A flat, greasy protein surface is easy to cover and hard to grip. The site here is harder still: oily side chains from helices, strands and loops sit among acidic and basic ones, and some loop backbone is exposed with polar groups that want hydrogen-bonding partners. A small binder has to bury the grease, answer the charges and satisfy the backbone, all with two helices' worth of side chains.

The target is a putative restriction endonuclease domain-containing protein from Gloeobacter, and the binder is a 63-residue minibinder.

Target sequence: MATLSTRLFTRQEYHRILAAGILGPDENIELLEGQILSMPPQGPLHAAVVRRLLQALLALGYPLGQLISEQPIALEDNSEPVPDVFLVEPDPAGLDYEDGHPTAERVLLVAEVSASTLNLDLSTKARAYARAGIPVYWVIDVEAARLFEHTQPTAGVYQSVVLHDRAATVSLPNGAGLEVGQLFRR

Starting binder sequence: DEALEMMKKIARKIIEKASRGEIKERQAMEALYIIANSLLDNYPEMAEEYPGLAEFRERIEAA

The two are predicted to dock like this:
Amino acid sequence: MATLSTRLFTRQEYHRILAAGILGPDENIELLEGQILSMPPQGPLHAAVVRRLLQALLALGYPLGQLISEQPIALEDNSEPVPDVFLVEPDPAGLDYEDGHPTAERVLLVAEVSASTLNLDLSTKARAYARAGIPVYWVIDVEAARLFEHTQPTAGVYQSVVLHDRAATVSLPNGAGLEVGQLFRR
Amino acid sequence: DEALEMMKKIARKIIEKASRGEIKERQAMEALYIIANSLLDNYPEMAEEYPGLAEFRERIEAA
Repeated sequence: MATLSTRLFTRQEYHRILAAGILGPDENIELLEGQILSMPPQGPLHAAVVRRLLQALLALGYPLGQLISEQPIALEDNSEPVPDVFLVEPDPAGLDYEDGHPTAERVLLVAEVSASTLNLDLSTKARAYARAGIPVYWVIDVEAARLFEHTQPTAGVYQSVVLHDRAATVSLPNGAGLEVGQLFRR
Repeated sequence: DEALEMMKKIARKIIEKASRGEIKERQAMEALYIIANSLLDNYPEMAEEYPGLAEFRERIEAA
């Protein structure tokens, strides 16, 4: 039997609360499995790793039109996270999604860079991304300099979770290899 | 409970902003109604702890 989500808020209810203007554009909130969560401010280490990840993906053949950062993504009717980085298919129209934001089915990979949110990223967010069918989900643990690679989403669970240290190379959807260690200077 | 505390924080912020005229009263009441419904549905003990919460929901539904 499928487990029912805690019914706190739908995405529609969440947007109606936001429309009241209670939170400014500079406040970090996300909707995860019906819960409105306040995210901690991004620190310098988190930001540096996000920049290195974006630079690595560009160098490995992904144009900016396929790389999205700091933009919410709608997952089912009860989750709307804001991934640090996500990678999408090329826009079929060749317009870099000018006519509409990419849907979850267009997403090839989501990466969360974790400093203080590791438990959330490995539990609630992983379930939300798996339920949405996101084929590859990375959690990059900046404190321990390692990468959790989640693949094979089935029935709301990633069937494979592989832990990579900084010596490892992780395969990207285009077949290129990303060296985990290049994300960490220390 | 972190979800409960977050809903209380949001409700408090809505009330504060509405009292300062920073959001319209109708938008504040709609957002507070959504939150009140979620609190009463997921934390039924809130109706006894805060009797005005259930009264508020009934008043909005009657209007």

Every structure and every verdict on binding below is computed; nothing has been measured.

In the starting model, the binder's helix 1 lays M6, M7, I10 and I14 over the target's I36, S38, F9 and I22, while K13 pairs with E27 and K17 reaches the backbone of G21. Helix 2 brings I34 to F9, E13, R16 and I17, E30 to R16, and S38 and N42 to the backbone of L8 and R7. Each round replaces residues in the best design so far, the incumbent.

Q: Can you tell me whether I10A/I14F/K17Q/I34Y improves or worsens binding to the target?

A: Worsens it, by a large predicted margin, so the starting design remains the incumbent. I10 and I14 both cover the target's I22, K17 hydrogen-bonds to the backbone of G21, and I34 fills a pocket lined by F9, E13, R16 and I17. The model finds no dependable placement for the variant. Changing the size or polarity of four contact residues at once probably disrupts the packing, but the round cannot say which one matters most.

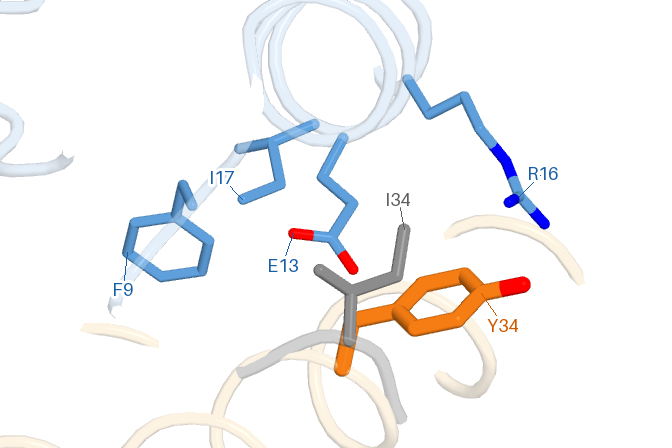
I34Y on helix 2 of the binder, laid onto the earlier design's pose, with the target's F9, E13, R16 and I17. Here and below, any dashes link polar atoms that lie close in one sampled model; the discussion ignores those that don't recur across predictions.

Q: Does A3L/I10W cost us anything in binding to the target?

A: Yes, predicted binding is lost, and the incumbent stays. A3, near the start of helix 1, only grazes the target's L8 and Q35, whereas I10 packs against I22 and I36. Neither new side chain gets a reliable position. Tryptophan is much bulkier than isoleucine and may not fit the space at position 10, though A3L could share the blame.

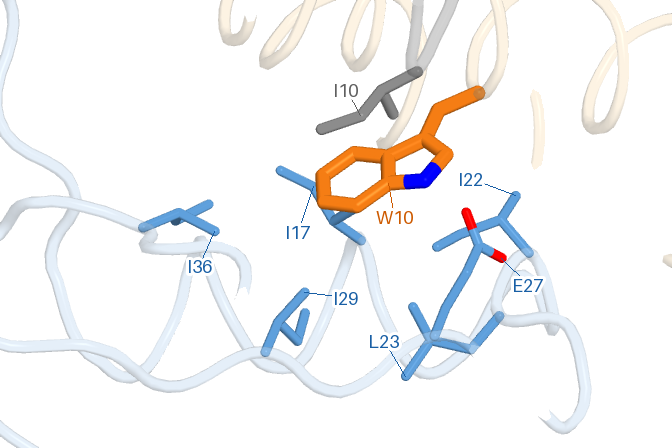
I10W on helix 1 of the binder, with the target's I17, I22, L23, E27, I29 and I36.

Q: Is the I14A/S38K variant predicted to strengthen or weaken binding to the target?

A: Predicted to strengthen it, so this variant becomes the incumbent. On helix 1, A14 still touches I22 despite its smaller size. On helix 2, K38 keeps the hydrogen bond to the backbone of L8 and the contact with F9, then adds packing on L8 and a salt bridge with E13. Elsewhere, K9 now pairs with E27, and I10 trades I36 for I17 and L23. A positive charge facing E13 is a likely contributor, but the two replacements came together.

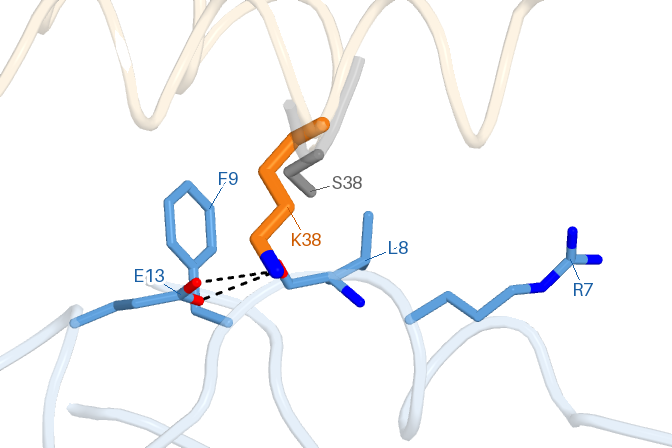
S38K on helix 2 of the binder, with the target's R7, L8, F9 and E13.

Q: Can you tell me whether K13H/Q27M improves or worsens binding to the target?

A: Neither; it looks neutral in the prediction, and the incumbent stays. H13 gives up the salt bridge with E27 and just brushes I22 and L23. M27, at the start of helix 2, keeps Q27's contact with A20 and adds A19. Losing K13's charge may be tolerable because K9 also pairs with E27.

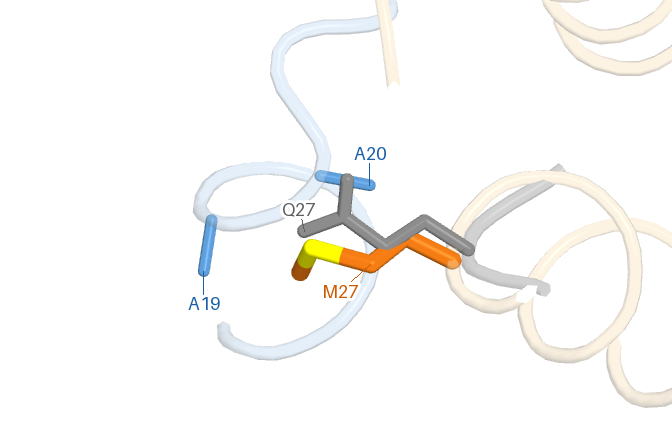
Q27M on helix 2 of the binder, with the target's A19 and A20.

Q: Does I10R/K38Q cost us anything in binding to the target?

A: Yes, a great deal of predicted binding is lost, and the incumbent stays. I10 packs on the target's I17 and L23, and K38 holds the salt bridge with E13 as well as its contacts at L8 and F9. The variant has no trustworthy pose. Arginine puts a charge among oily neighbors, while glutamine has no charge to offer E13; either could hurt, and the round does not separate them.

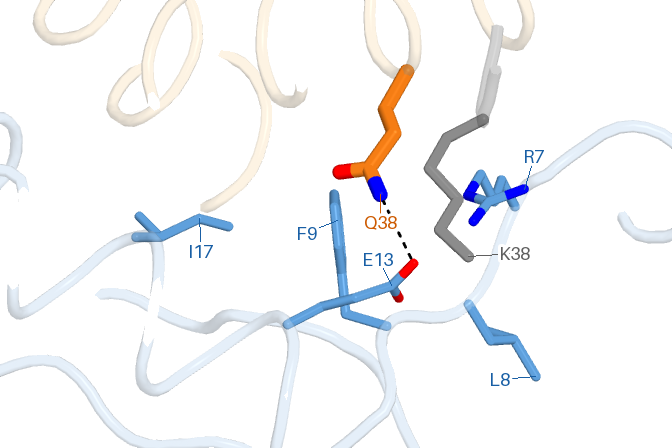
K38Q on helix 2 of the binder, with the target's R7, L8, F9, E13 and I17.

Q: Is the M6I/Q27P variant predicted to strengthen or weaken binding to the target?

A: Neither; predicted binding stays about the same, and the incumbent is kept. M6 spans I36, L37 and S38, while I6 holds only I36. P27 still rests on A20. I10 regains I36 but lets go of L23, and A31 picks up I17, so small gains and losses may roughly cancel.

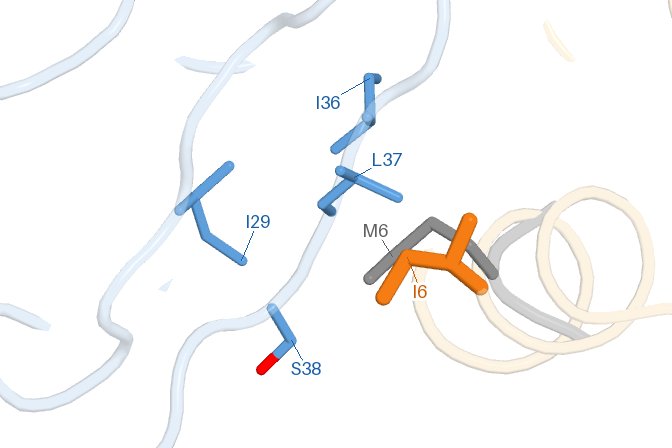
M6I on helix 1 of the binder, with the target's I29, I36, L37 and S38.

Q: Can you tell me whether A3I/K13L improves or worsens binding to the target?

A: Improves it, according to the prediction, and the variant becomes the incumbent. I3 now packs on the target's R7 and Q35, where A3 made only slight contact with L8. L13 loses the salt bridge with E27 and lightly touches I22 and L23. A larger nonpolar side chain at position 3 plausibly helps by covering more surface, and K9 still answers E27. How much each replacement contributes is unresolved.

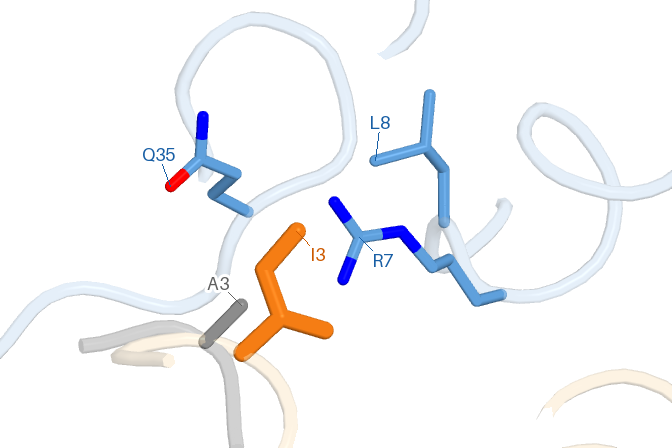
A3I on helix 1 of the binder, with the target's R7, L8 and Q35.

Q: Does M6I/K9R cost us anything in binding to the target?

A: Yes, predicted binding is lost, and the incumbent stays. R9 preserves the salt bridge with E27, as expected from its matching charge. I6 has only loose contact with I29, I36 and S38, where M6 packs on I36, and M7 loses R7. The weaker packing may explain the drop, but arginine's different size could matter too.

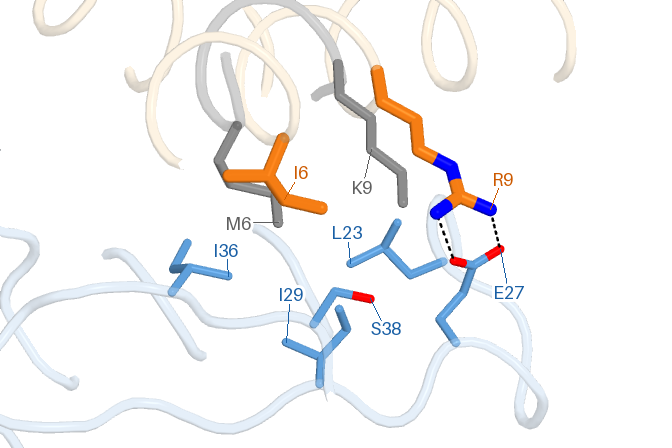
M6I and K9R on helix 1 of the binder, with the target's L23, E27, I29, I36 and S38.

Q: Is the K9L/N42M variant predicted to strengthen or weaken binding to the target?

A: Predicted to weaken it, severely, so the incumbent stays. K9 on helix 1 pairs with E27, and N42 on helix 2 hydrogen-bonds to T6 and packs on T6 and R7. Leucine cannot form a salt bridge and methionine is a poor stand-in for a polar amide, which probably hurts, although no reliable pose shows what replaces those contacts.

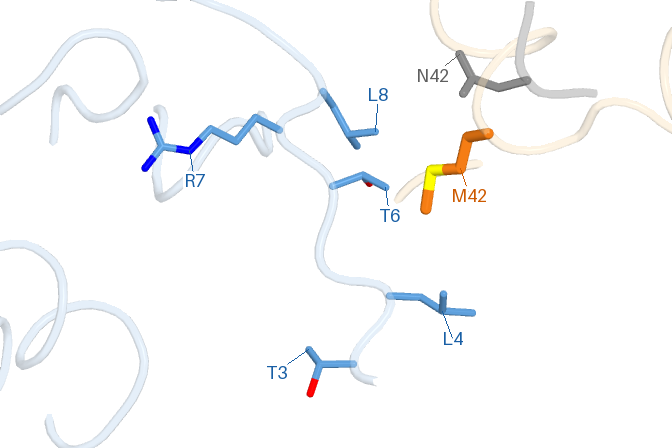
N42M on helix 2 of the binder, with the target's T3, L4, T6, R7 and L8.

Q: Can you tell me whether D1L/M6F/I23V/D41Y improves or worsens binding to the target?

A: Worsens it, and the predicted loss is large; the incumbent stays. D1 pairs with R7, M6 packs on I36, I23 in the loop between the helices covers G21, and D41 only skims T6. The variant's pose is unreliable. D1L certainly removes a charge partner for R7, but with four replacements made together, the cause stays open.

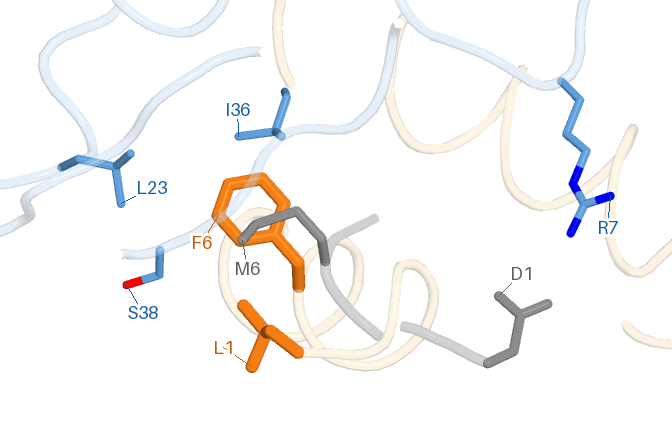
D1L and M6F near the start of the binder, with the target's R7, L23, I36 and S38.

Q: Does K17M/I34T cost us anything in binding to the target?

A: Yes, much of the predicted binding is lost, and the incumbent stays. K17, late in helix 1, hydrogen-bonds to the backbone of G21 and I22 and also packs on I22. I34 packs on F9, E13 and R16. Methionine cannot supply lysine's hydrogen bonds, and threonine is smaller and more polar than isoleucine. Both changes look unfavorable, but neither is isolated.

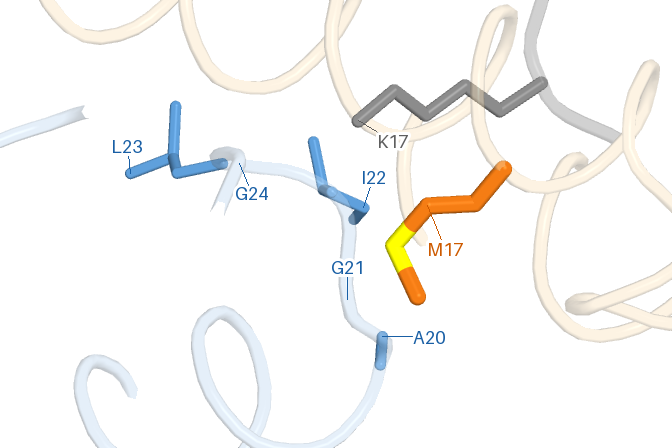
K17M on helix 1 of the binder, laid onto the earlier design's pose, with the target's A20, G21, I22, L23 and G24.

Q: Is the Q27E/K38S variant predicted to strengthen or weaken binding to the target?

A: Predicted to weaken it, again by a lot, and the incumbent stays. S38 keeps the hydrogen bond to the backbone of L8 and the contact with F9, but loses the salt bridge with E13 and the hydrogen bond to the backbone of T6. E27 still packs on A20. The missing positive charge at position 38 is a reasonable suspect, with Q27E not ruled out.

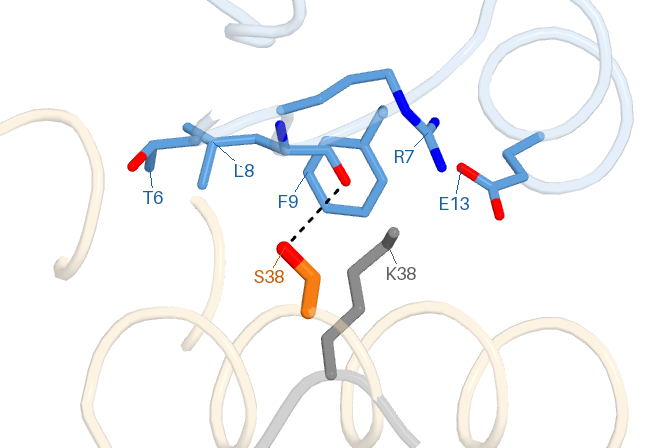
K38S on helix 2 of the binder, with the target's T6, R7, L8, F9 and E13.

Q: Can you tell me whether K9L/Y43R improves or worsens binding to the target?

A: Worsens it, with another large predicted loss, so the incumbent stays. K9 pairs with E27, and Y43, just past helix 2, hydrogen-bonds to R7. Leucine abandons the acid, and arginine brings a positive charge toward another one. Either is a plausible problem; the pose is too uncertain to tell.

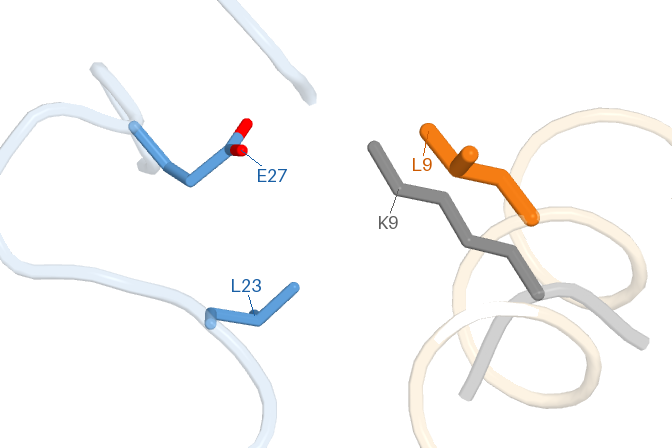
K9L on helix 1 of the binder, with the target's L23 and E27.

Q: Does I10L/Q27K/I35V/E49K cost us anything in binding to the target?

A: No, it gains predicted binding, and the variant becomes the incumbent. L10 packs on I22 and L23 in place of I17 and I22. V35 keeps F9 and adds I17, K27 stays on A20, and position 49 has no steady target contact before or after. I34 regains I17 and K38 regains L8, while D1 and M7 lose R7 and K17 lets go of the backbone of G21. Modest nonpolar swaps seem to suit this oily patch, but credit cannot be divided among the four.

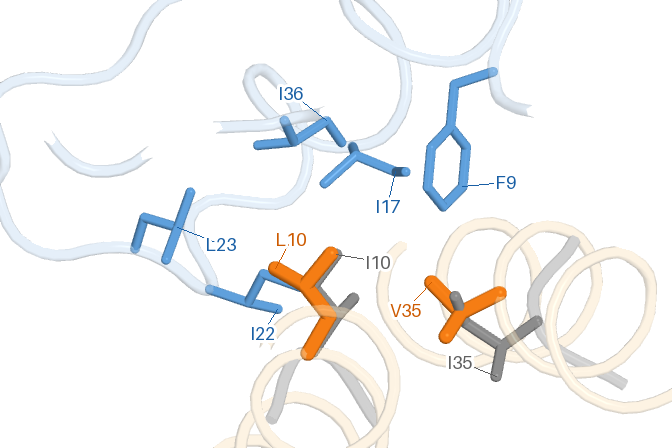
I10L and I35V on the binder's two helices, with the target's F9, I17, I22, L23 and I36.

Q: Is the I3Q/N37S variant predicted to strengthen or weaken binding to the target?

A: Predicted to weaken it, and the incumbent stays. Q3 keeps Q35 and gains a hydrogen bond to the backbone of I36, but gives up I3's packing on L8. Position 37 has no steady target contact either way. V35 also loses F9. The new hydrogen bond apparently does not repay the lost nonpolar contact.

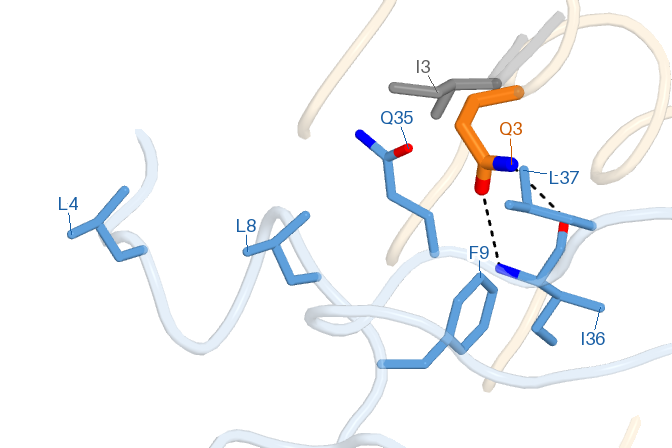
I3Q on helix 1 of the binder, with the target's L4, L8, F9, Q35, I36 and L37.

Q: Can you tell me whether R26E/E48K improves or worsens binding to the target?

A: Neither; it looks neutral in the prediction, and the incumbent stays. Neither position has steady contact with the target, before or after, so reversing the charge at both leaves the modelled interface with little to notice.

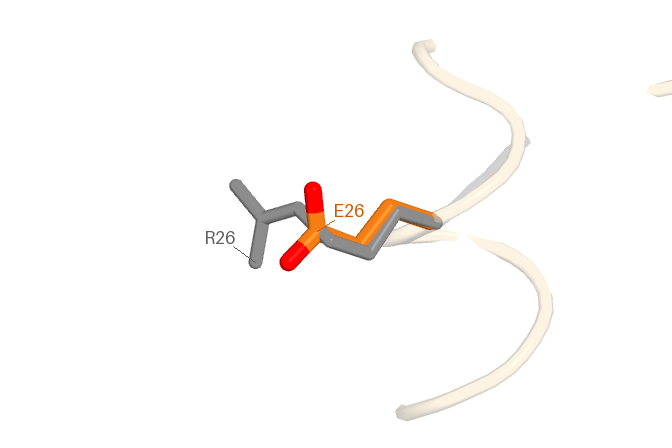
R26E on helix 2 of the binder, with no target residue close enough to be drawn.

The best design overall is therefore the I10L/Q27K/I35V/E49K variant, which also carries I14A, S38K, A3I and K13L from earlier rounds. It is predicted to bind far better than the starting design, with a confidently modelled interface.

Final binder sequence: DEILEMMKKLARLAIEKASRGEIKERKAMEALYIVANKLLDNYPEMAEKYPGLAEFRERIEAA

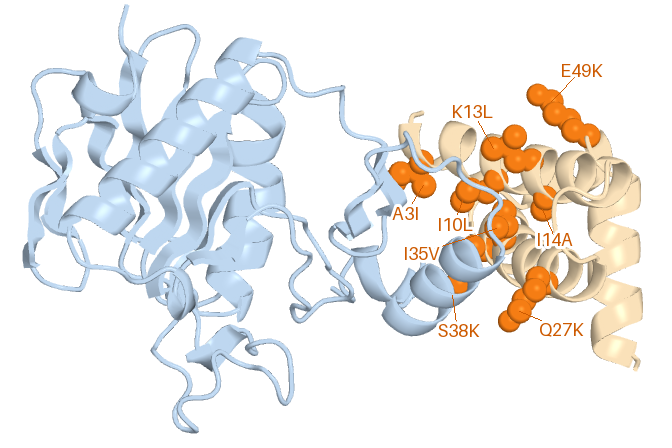
The whole final complex, with the target in pale blue, the binder in pale orange, and the side chains that differ from the start as orange spheres.

What does this target want from a binder? The predictions favor a nonpolar face on helix 1: isoleucine at 3, methionine at 6 and leucine at 10, covering L8, Q35, I36, I22 and L23. At position 10, isoleucine also serves, while alanine, tryptophan and arginine all appear in losing combinations. Position 14 accepts a small alanine against I22; phenylalanine appears only in a losing set.

On helix 2, the predictions favor isoleucine at 34 and valine or isoleucine at 35, against F9 and I17. Tyrosine and threonine at 34 both fall in losing rounds, never alone.

Charge needs placing just as carefully. Lysine at 9 answers E27, and both rounds with leucine there lose heavily. Lysine at 38 answers E13 while reaching the backbone of L8; glutamine and a return to serine both accompany large losses. Lysine at 17 serves the loop backbone near G21 and I22, and N42 does the same at R7. By contrast, position 13 can give up its charge while K9 remains, and position 27 tolerates several side chains against A20.

The things to avoid, then, are charge in the oily patch, bulk where space looks tight, and nonpolar swaps at lysines that have a partner. Most of these replacements were tested in company, so treat them as strong hints rather than isolated effects.